Biochemist: This site mixes tryptophans, prolines and leucines with aspartates and polar loop backbone, so a binder must cover greasy surface without stranding polar groups. The target is an ASCH domain-containing protein from Micrococcales: MRVITIRQPWAWAIIYSGKDVENRSRNIAGDYRGPVAIHAGLVGASPTDSAWLNAPLTDGPMRHADRLSVRGQIIGVVDLVGTHHWSDCLDGAFGCSPWALSDCWHIALANPRPIDPIPYKGALGLTTIADPVVLGRLRATL

The starting nanobody, numbered sequentially along its chain, is: DVQLQESGGGLVQAGGSLRLSCAASGSLLDALIVGWWRQAPGKEREFVARIEYDGTITLADSVKGRFTISIDSAENTLALQMNRLKPEDTAVYYCFAIYVRVYWGQGTQVTVSS

Backbone model:
Amino acid sequence: MRVITIRQPWAWAIIYSGKDVENRSRNIAGDYRGPVAIHAGLVGASPTDSAWLNAPLTDGPMRHADRLSVRGQIIGVVDLVGTHHWSDCLDGAFGCSPWALSDCWHIALANPRPIDPIPYKGALGLTTIADPVVLGRLRATL
Amino acid sequence: DVQLQESGGGLVQAGGSLRLSCAASGSLLDALIVGWWRQAPGKEREFVARIEYDGTITLADSVKGRFTISIDSAENTLALQMNRLKPEDTAVYYCFAIYVRVYWGQGTQVTVSS
């Protein structure tokens, strides 16, 4: 199983808020399609990305605050279903997602499944989980 | 929890202009993305225009050179200036904003007669 490290609140948004695109400068997924663990990074979104700090949260503030505070842990699993570059995003139908940003690769994500958080040391890009204890816990929840 | 309300729709002749406005209960400058989608009868929703948090503007190819999108920060409104309107621009226009969640307006009808 692969894992991707994502800054909060975007890791939370993928699992709980319908964020179905991850924006990256490179196609870090290559040919990989299938399950991906979502790891909430130790570092949150930068102040220049802080639009979410003022965003209203409508789904019960205490539950969202707890989930948004989770760092350094795997919080859920998604299916990686495709990749394309922004330049291949067709505007004649719909863009691939309202979550997609310009001038980057779009990694399409589906079927978010929240889990009880699992401590994990993150890495850059899309990496493979090697720890058999972590893999066992993920497989038991899927 | 964020409320979006469109206005400025109506009937206009081909070649005419309309200005749509979207009022928001939350600051539009705090959003990740704000913009407009449209849906014509019997068709799928279609992207029109958006502004990203860093000011990057994207327009659909079908509206480039005719439509302009902007934010009035003093009024906290998102605008869509639509010029040289064509019958194929007839649709319900929806404003949207993404913070951590996606919020949609209820839509405003634009009808372009030939």

Structural biologist: All structures and outcomes here are computed, and no experiment backs them. Each variant builds on, and is compared with, the best design so far.

Biochemist: How does D30T with R50L compare with the start?

Structural biologist: It is predicted to fall short. In the start, CDR1's D30 rests on target A51, and CDR2's R50 hydrogen-bonds to target A100's backbone. Leucine cannot make that bond, but the variant has no reliable pose, and either replacement could be responsible.

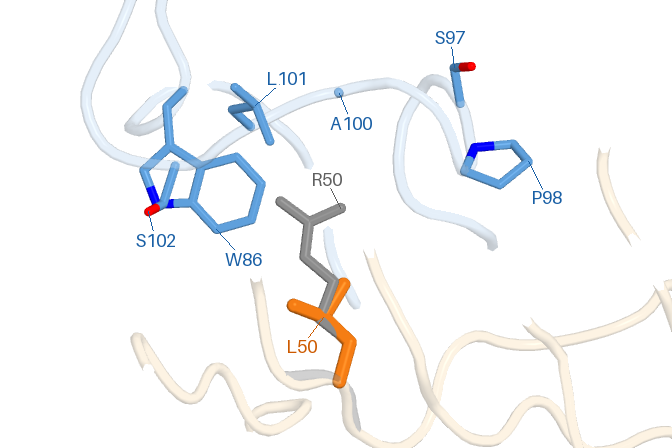
R50L overlaid on the earlier pose near target P98, A100 and L101, with the old side chain gray, the new orange and target residues blue. The close-ups each come from a single predicted structure, whose polar contacts are dashed; only those that persist from model to model count as bonds in the text.

Biochemist: Is D30N with V100F a stronger binder?

Structural biologist: No, it is predicted to be equivalent. N30 only grazes target W52. In CDR3, V100 touches target W12 and W52 and makes a backbone hydrogen bond to S17; phenylalanine keeps only W12 and adds P61. The binder shifts, bringing its L32 against target W52, so gains may offset losses.

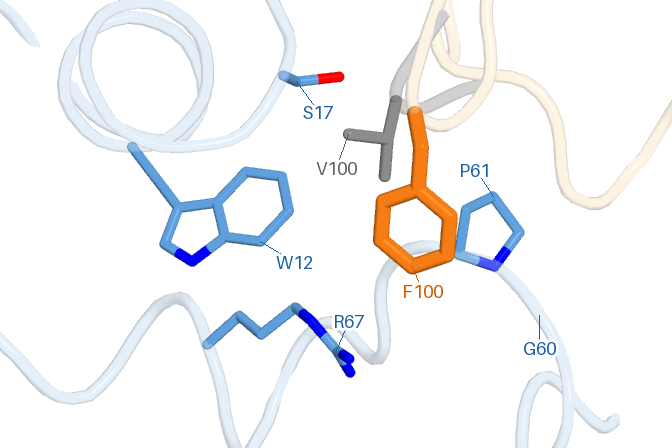
V100F near target W12 and P61, with the old binder overlaid on the new pose.

Biochemist: Is R50Y with T58R expected to enhance or reduce affinity?

Structural biologist: Reduce it, with no dependable pose. These CDR2 replacements remove the arginine that bonds to target A100 and add one where threonine brushed target S102. That relocated charge apparently does not compensate.

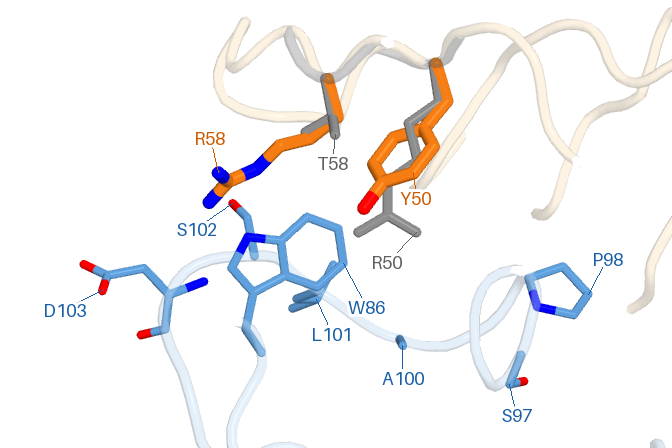
R50Y and T58R overlaid on the earlier pose near target A100 and S102.

Biochemist: Does Y53E with V100F weaken binding?

Structural biologist: No, predicted binding looks about the same, though the pose is uncertain. CDR2's Y53 only skims target T48, D49 and L101. The contacts cannot explain the tie.

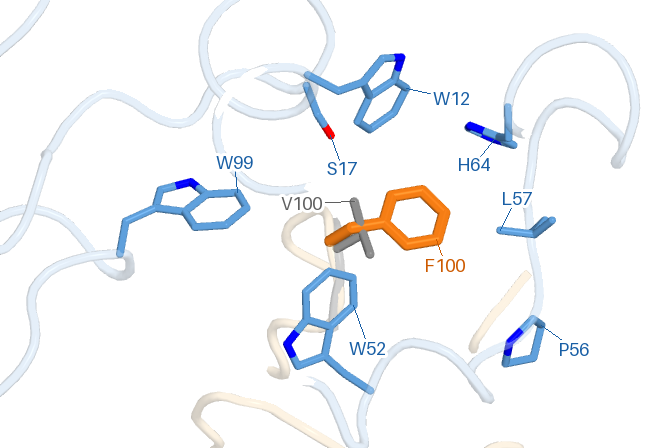
V100F near target W12, S17 and W52.

Biochemist: Is Y99F with V100L expected to increase affinity?

Structural biologist: Yes, an increase is expected, and both carry forward. In CDR3, F99 touches the target as lightly as tyrosine did. L100 keeps target W12 and the S17 bond, trading W52 for P9, A55, L57 and L68. Its longer reach into nonpolar surface plausibly helps, though neither replacement is isolated.

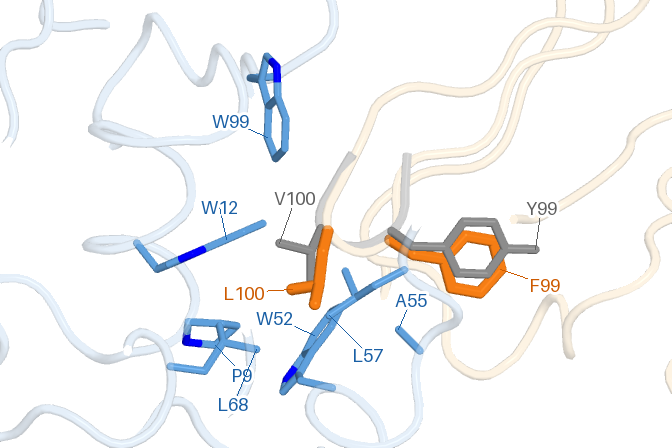
V100L and Y99F near target P9, W12, A55 and L57.

Biochemist: How does E52P with R101F compare with the best design so far?

Structural biologist: It is predicted to fall far short, without a credible pose. CDR2's E52 lies against target L101 and hydrogen-bonds to S102's side chain and backbone, which proline's ring cannot reproduce. CDR3's R101, initially salt-bridged to target D59, by now makes only glancing contacts, so I suspect the proline more.

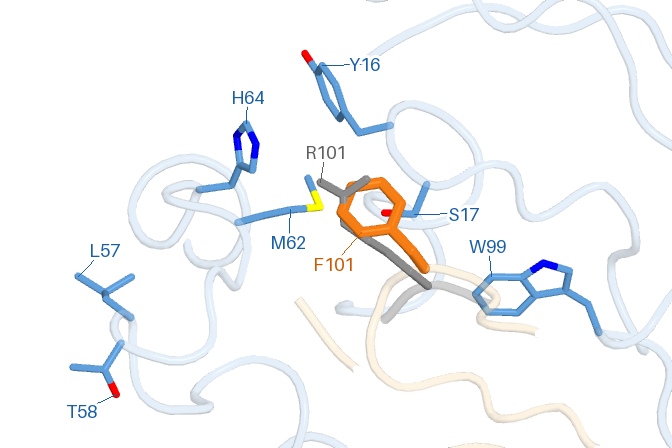
R101F near target S17, L57 and T58.

Biochemist: Is I98F a stronger binder?

Structural biologist: No, it is predicted to be far weaker, with no reliable pose. CDR3's I98 sits against target P98 and W99. Phenylalanine is also hydrophobic, so its broad, rigid ring may be the difficulty.

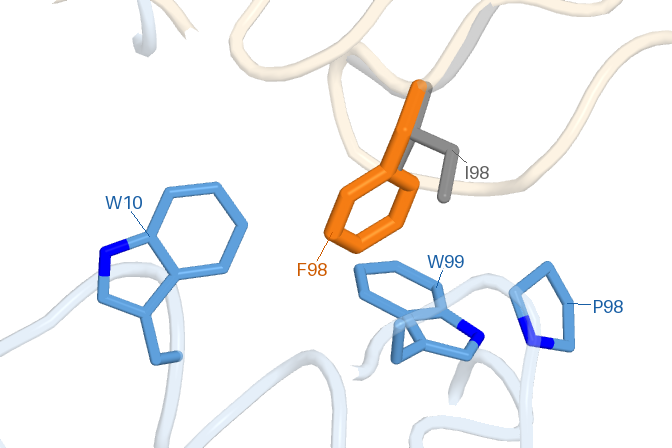
I98F overlaid on the earlier pose near target P98 and W99.

Biochemist: Should R50S with V102F enhance or reduce affinity?

Structural biologist: A large reduction is expected, and the pose is unresolved. Serine is probably too short to replace R50 against target F94 and A100. Phenylalanine might also crowd target P98 and W99, where CDR3's V102 nestles.

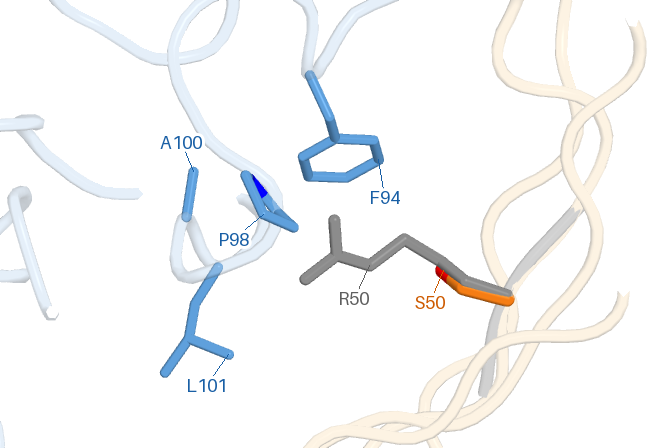
R50S overlaid on the earlier pose near target F94 and A100.

Biochemist: Does A31F with R50M weaken binding?

Structural biologist: Yes, greatly, by prediction, leaving no trustworthy pose. Methionine is long like arginine but cannot donate the bond to target A100. CDR1's A31, which grazes target W52, also becomes much bulkier, so the cause is ambiguous.

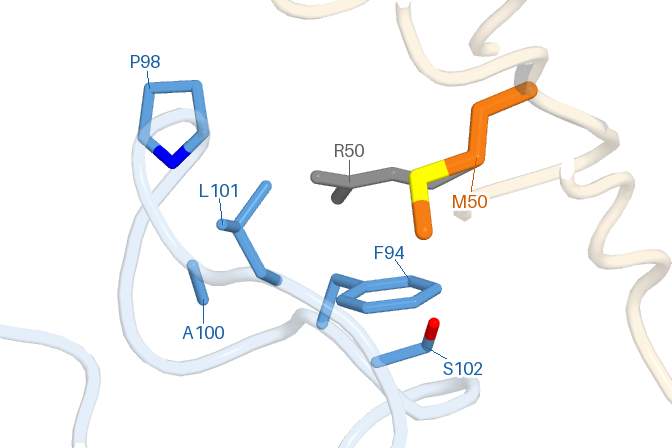
R50M overlaid on the earlier pose near target F94 and A100.

Biochemist: Is R101A expected to increase affinity?

Structural biologist: Yes, an increase is expected, and it is kept. Arginine skims target S17, L57, T58, H64 and W99; alanine skims just S17 and W99. Binder Y103 also loses its bond to target P56's backbone. The contacts don't explain the gain, though shedding a flexible, unpaired charge could help.

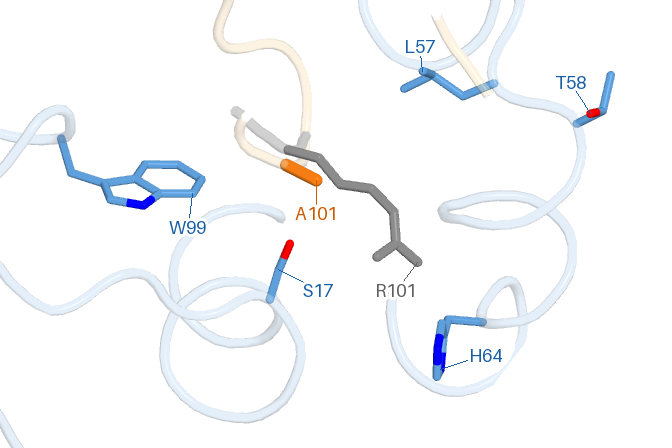
R101A near target S17 and W99.

Biochemist: How does L100I with V102D compare?

Structural biologist: It is predicted to fall far below the best design so far, with no convincing pose. Isoleucine changes the branching where L100 meets target P9, W12 and W52. Aspartate puts a charge where valine covers target W99, which is probably costly, but the effects cannot be separated.

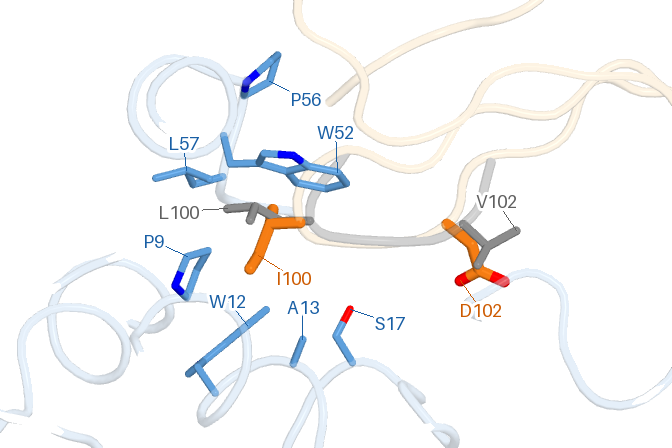
L100I and V102D near target P9, W12 and W52.

Biochemist: Is I98R a stronger binder?

Structural biologist: No, it is predicted to be far weaker, and no pose is dependable. In this design, a long, charged side chain apparently cannot replace isoleucine's compact fit against target P98 and W99.

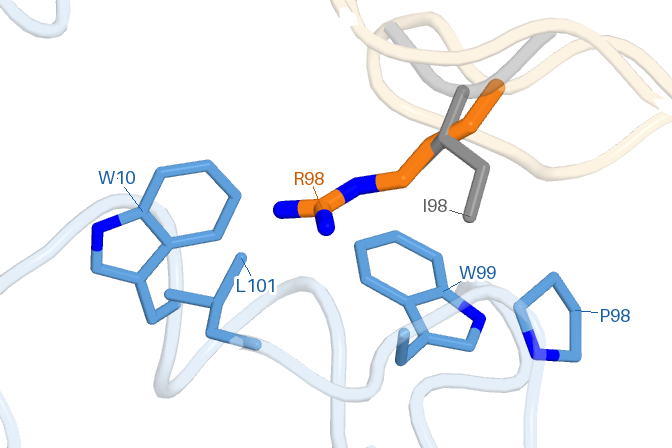
I98R near target P98 and W99.

Biochemist: Is R50S with F99S expected to enhance or reduce affinity?

Structural biologist: Reduce it sharply, with the pose undetermined. Binder F99 only brushes target W10, W52 and A55, whereas R50 engages F94 and A100. Every variant lacking R50 has lost ground, which suggests it matters, although each carries a second replacement.

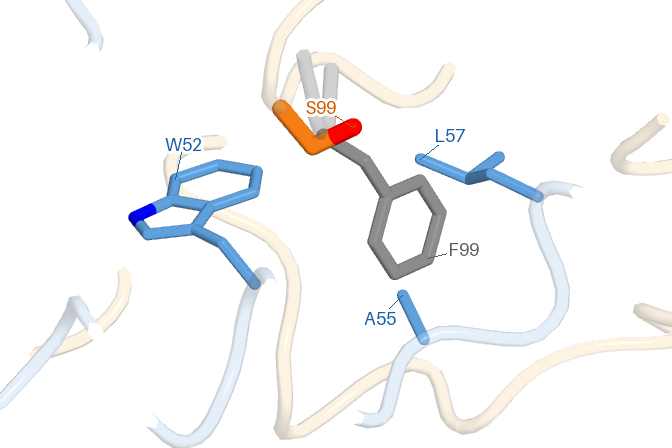
F99S overlaid on the earlier pose near target W52 and A55.

Biochemist: Does I33F with E52D weaken binding?

Structural biologist: Yes, severely in the prediction, with no reliable pose. CDR1's I33 and CDR2's E52 both touch target L101. The ring may crowd it, and the shorter aspartate may miss the bonds to target S102.

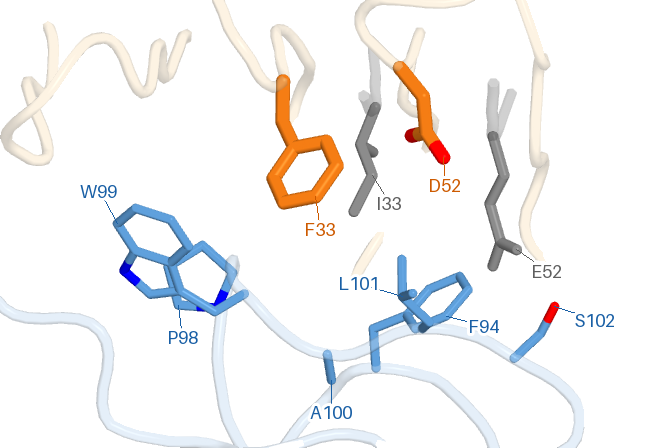
I33F and E52D near target L101 and S102.

Biochemist: Is L32Y with F99R expected to increase affinity?

Structural biologist: Yes, an increase is expected, and both are kept. In CDR1, Y32 retains leucine's contacts with target W10 and W52 and adds L101. R99 settles against the target's helical W52 and L53, where phenylalanine made only light contact. Both aromatic rings and arginine suit tryptophan surfaces, so either could contribute.

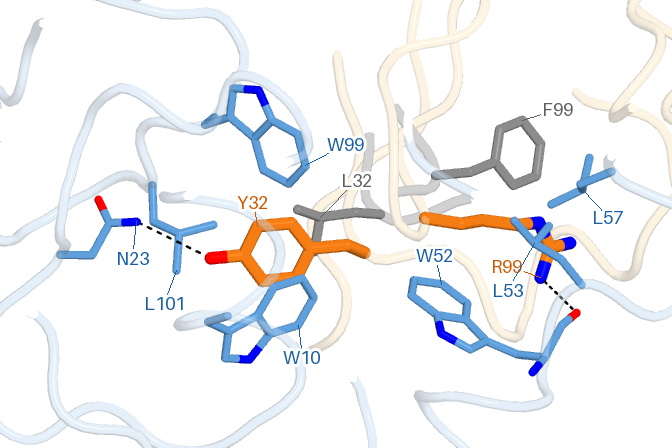
L32Y and F99R near target W10, W52, L53 and L101.

Biochemist: How does I98F with Y103V compare?

Structural biologist: It is predicted to fall far short, without a credible pose. CDR3's Y103 has no consistent target contact, and I98F has already fared badly alone, so a poor fit against target P98 and W99 is the likelier cause.

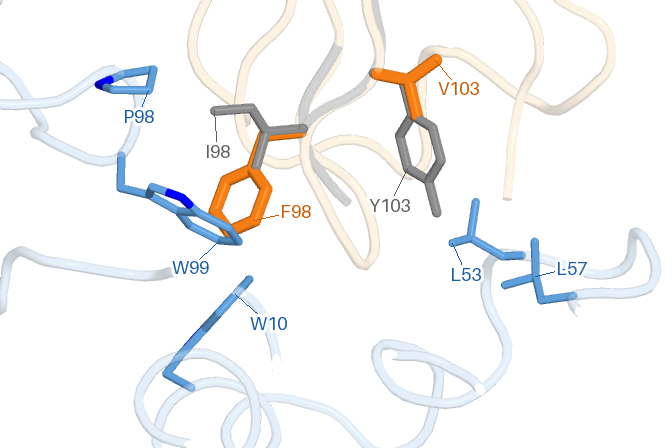
I98F and Y103V overlaid on the earlier pose near target P98 and W99.

Biochemist: Is Y32S a stronger binder?

Structural biologist: No, it is predicted to be weaker. Serine keeps target W52 but loses W10 and L101. Binder I33 and E52 also leave target L101, and the bond to target S102's backbone goes. New contacts, binder W37 on target G95 and binder V102 on target P98, don't compensate. The ring seems to support its neighbours in this pose.

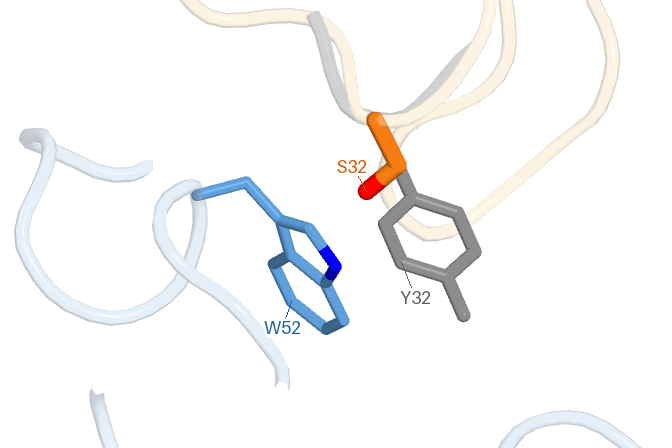
Y32S near target W52, with the old binder overlaid on the new pose.

Biochemist: Should Y53V with I98R enhance or reduce affinity?

Structural biologist: It is expected to enhance it, and both are kept. V53 lies against target W52, whereas tyrosine grazed L101. R98 keeps isoleucine's contact with target W99 and hydrogen-bonds to P98's backbone. The binder shifts: its Y32 leaves target W10, W52 and L101, while framework W37 gains target G95, S97 and P98. I98R alone fared badly earlier, so Y53V, the intervening L32Y and F99R, or their combination may permit a pose that accommodates arginine.

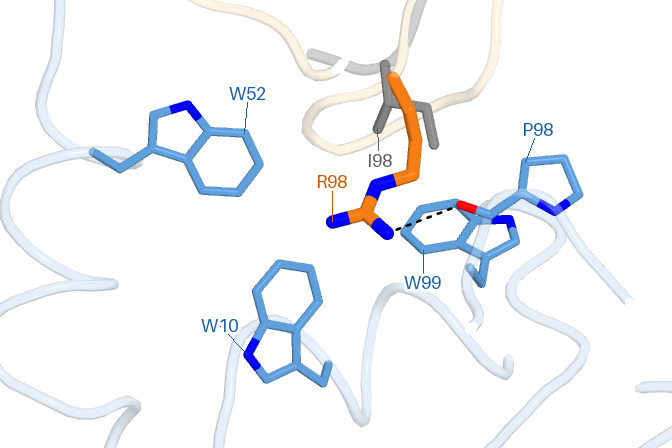
I98R near target P98 and W99, with the old binder overlaid on the new pose.

Biochemist: Which design is best overall?

Structural biologist: That one, carrying L32Y, Y53V, I98R, Y99R, V100L and R101A. It is predicted to bind far better than the start, with a confidently modelled interface: DVQLQESGGGLVQAGGSLRLSCAASGSLLDAYIVGWWRQAPGKEREFVARIEVDGTITLADSVKGRFTISIDSAENTLALQMNRLKPEDTAVYYCFARRLAVYWGQGTQVTVSS

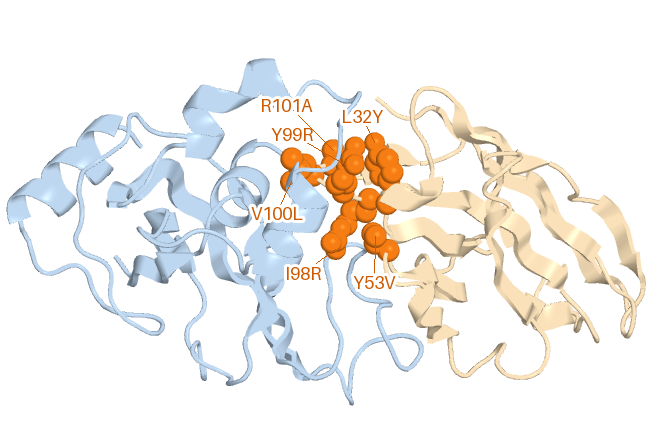
The final complex, with the target pale blue, the binder pale orange and side chains differing from the start as orange spheres.

Biochemist: What does this target want from a binder?

Structural biologist: The predictions favor covering its nonpolar surfaces while bonding to its loop backbone. On the helical side, they favor binder L100 against target P9, W10 and L53, with a backbone bond to S17, and binder V53 and R99 against target W52. Binder position 101 does better with alanine than arginine.

Along the target loop, they favor binder R50 against F94 and bonded to A100, with binder W37, F96, V102 and W104 around target P98. The framework adds backbone bonds from F47 and D61 to target D91, and a salt bridge from D1 to target R63, though binder E46 sits near D91's like charge.

They disfavor phenylalanine at binder position 98 and, less certainly because those replacements come in pairs, losing R50, altering E52, or adding bulk or charge at 102. Some preferences depend on context: Y32 beats serine before the final shift, and R98 is favored only alongside other replacements.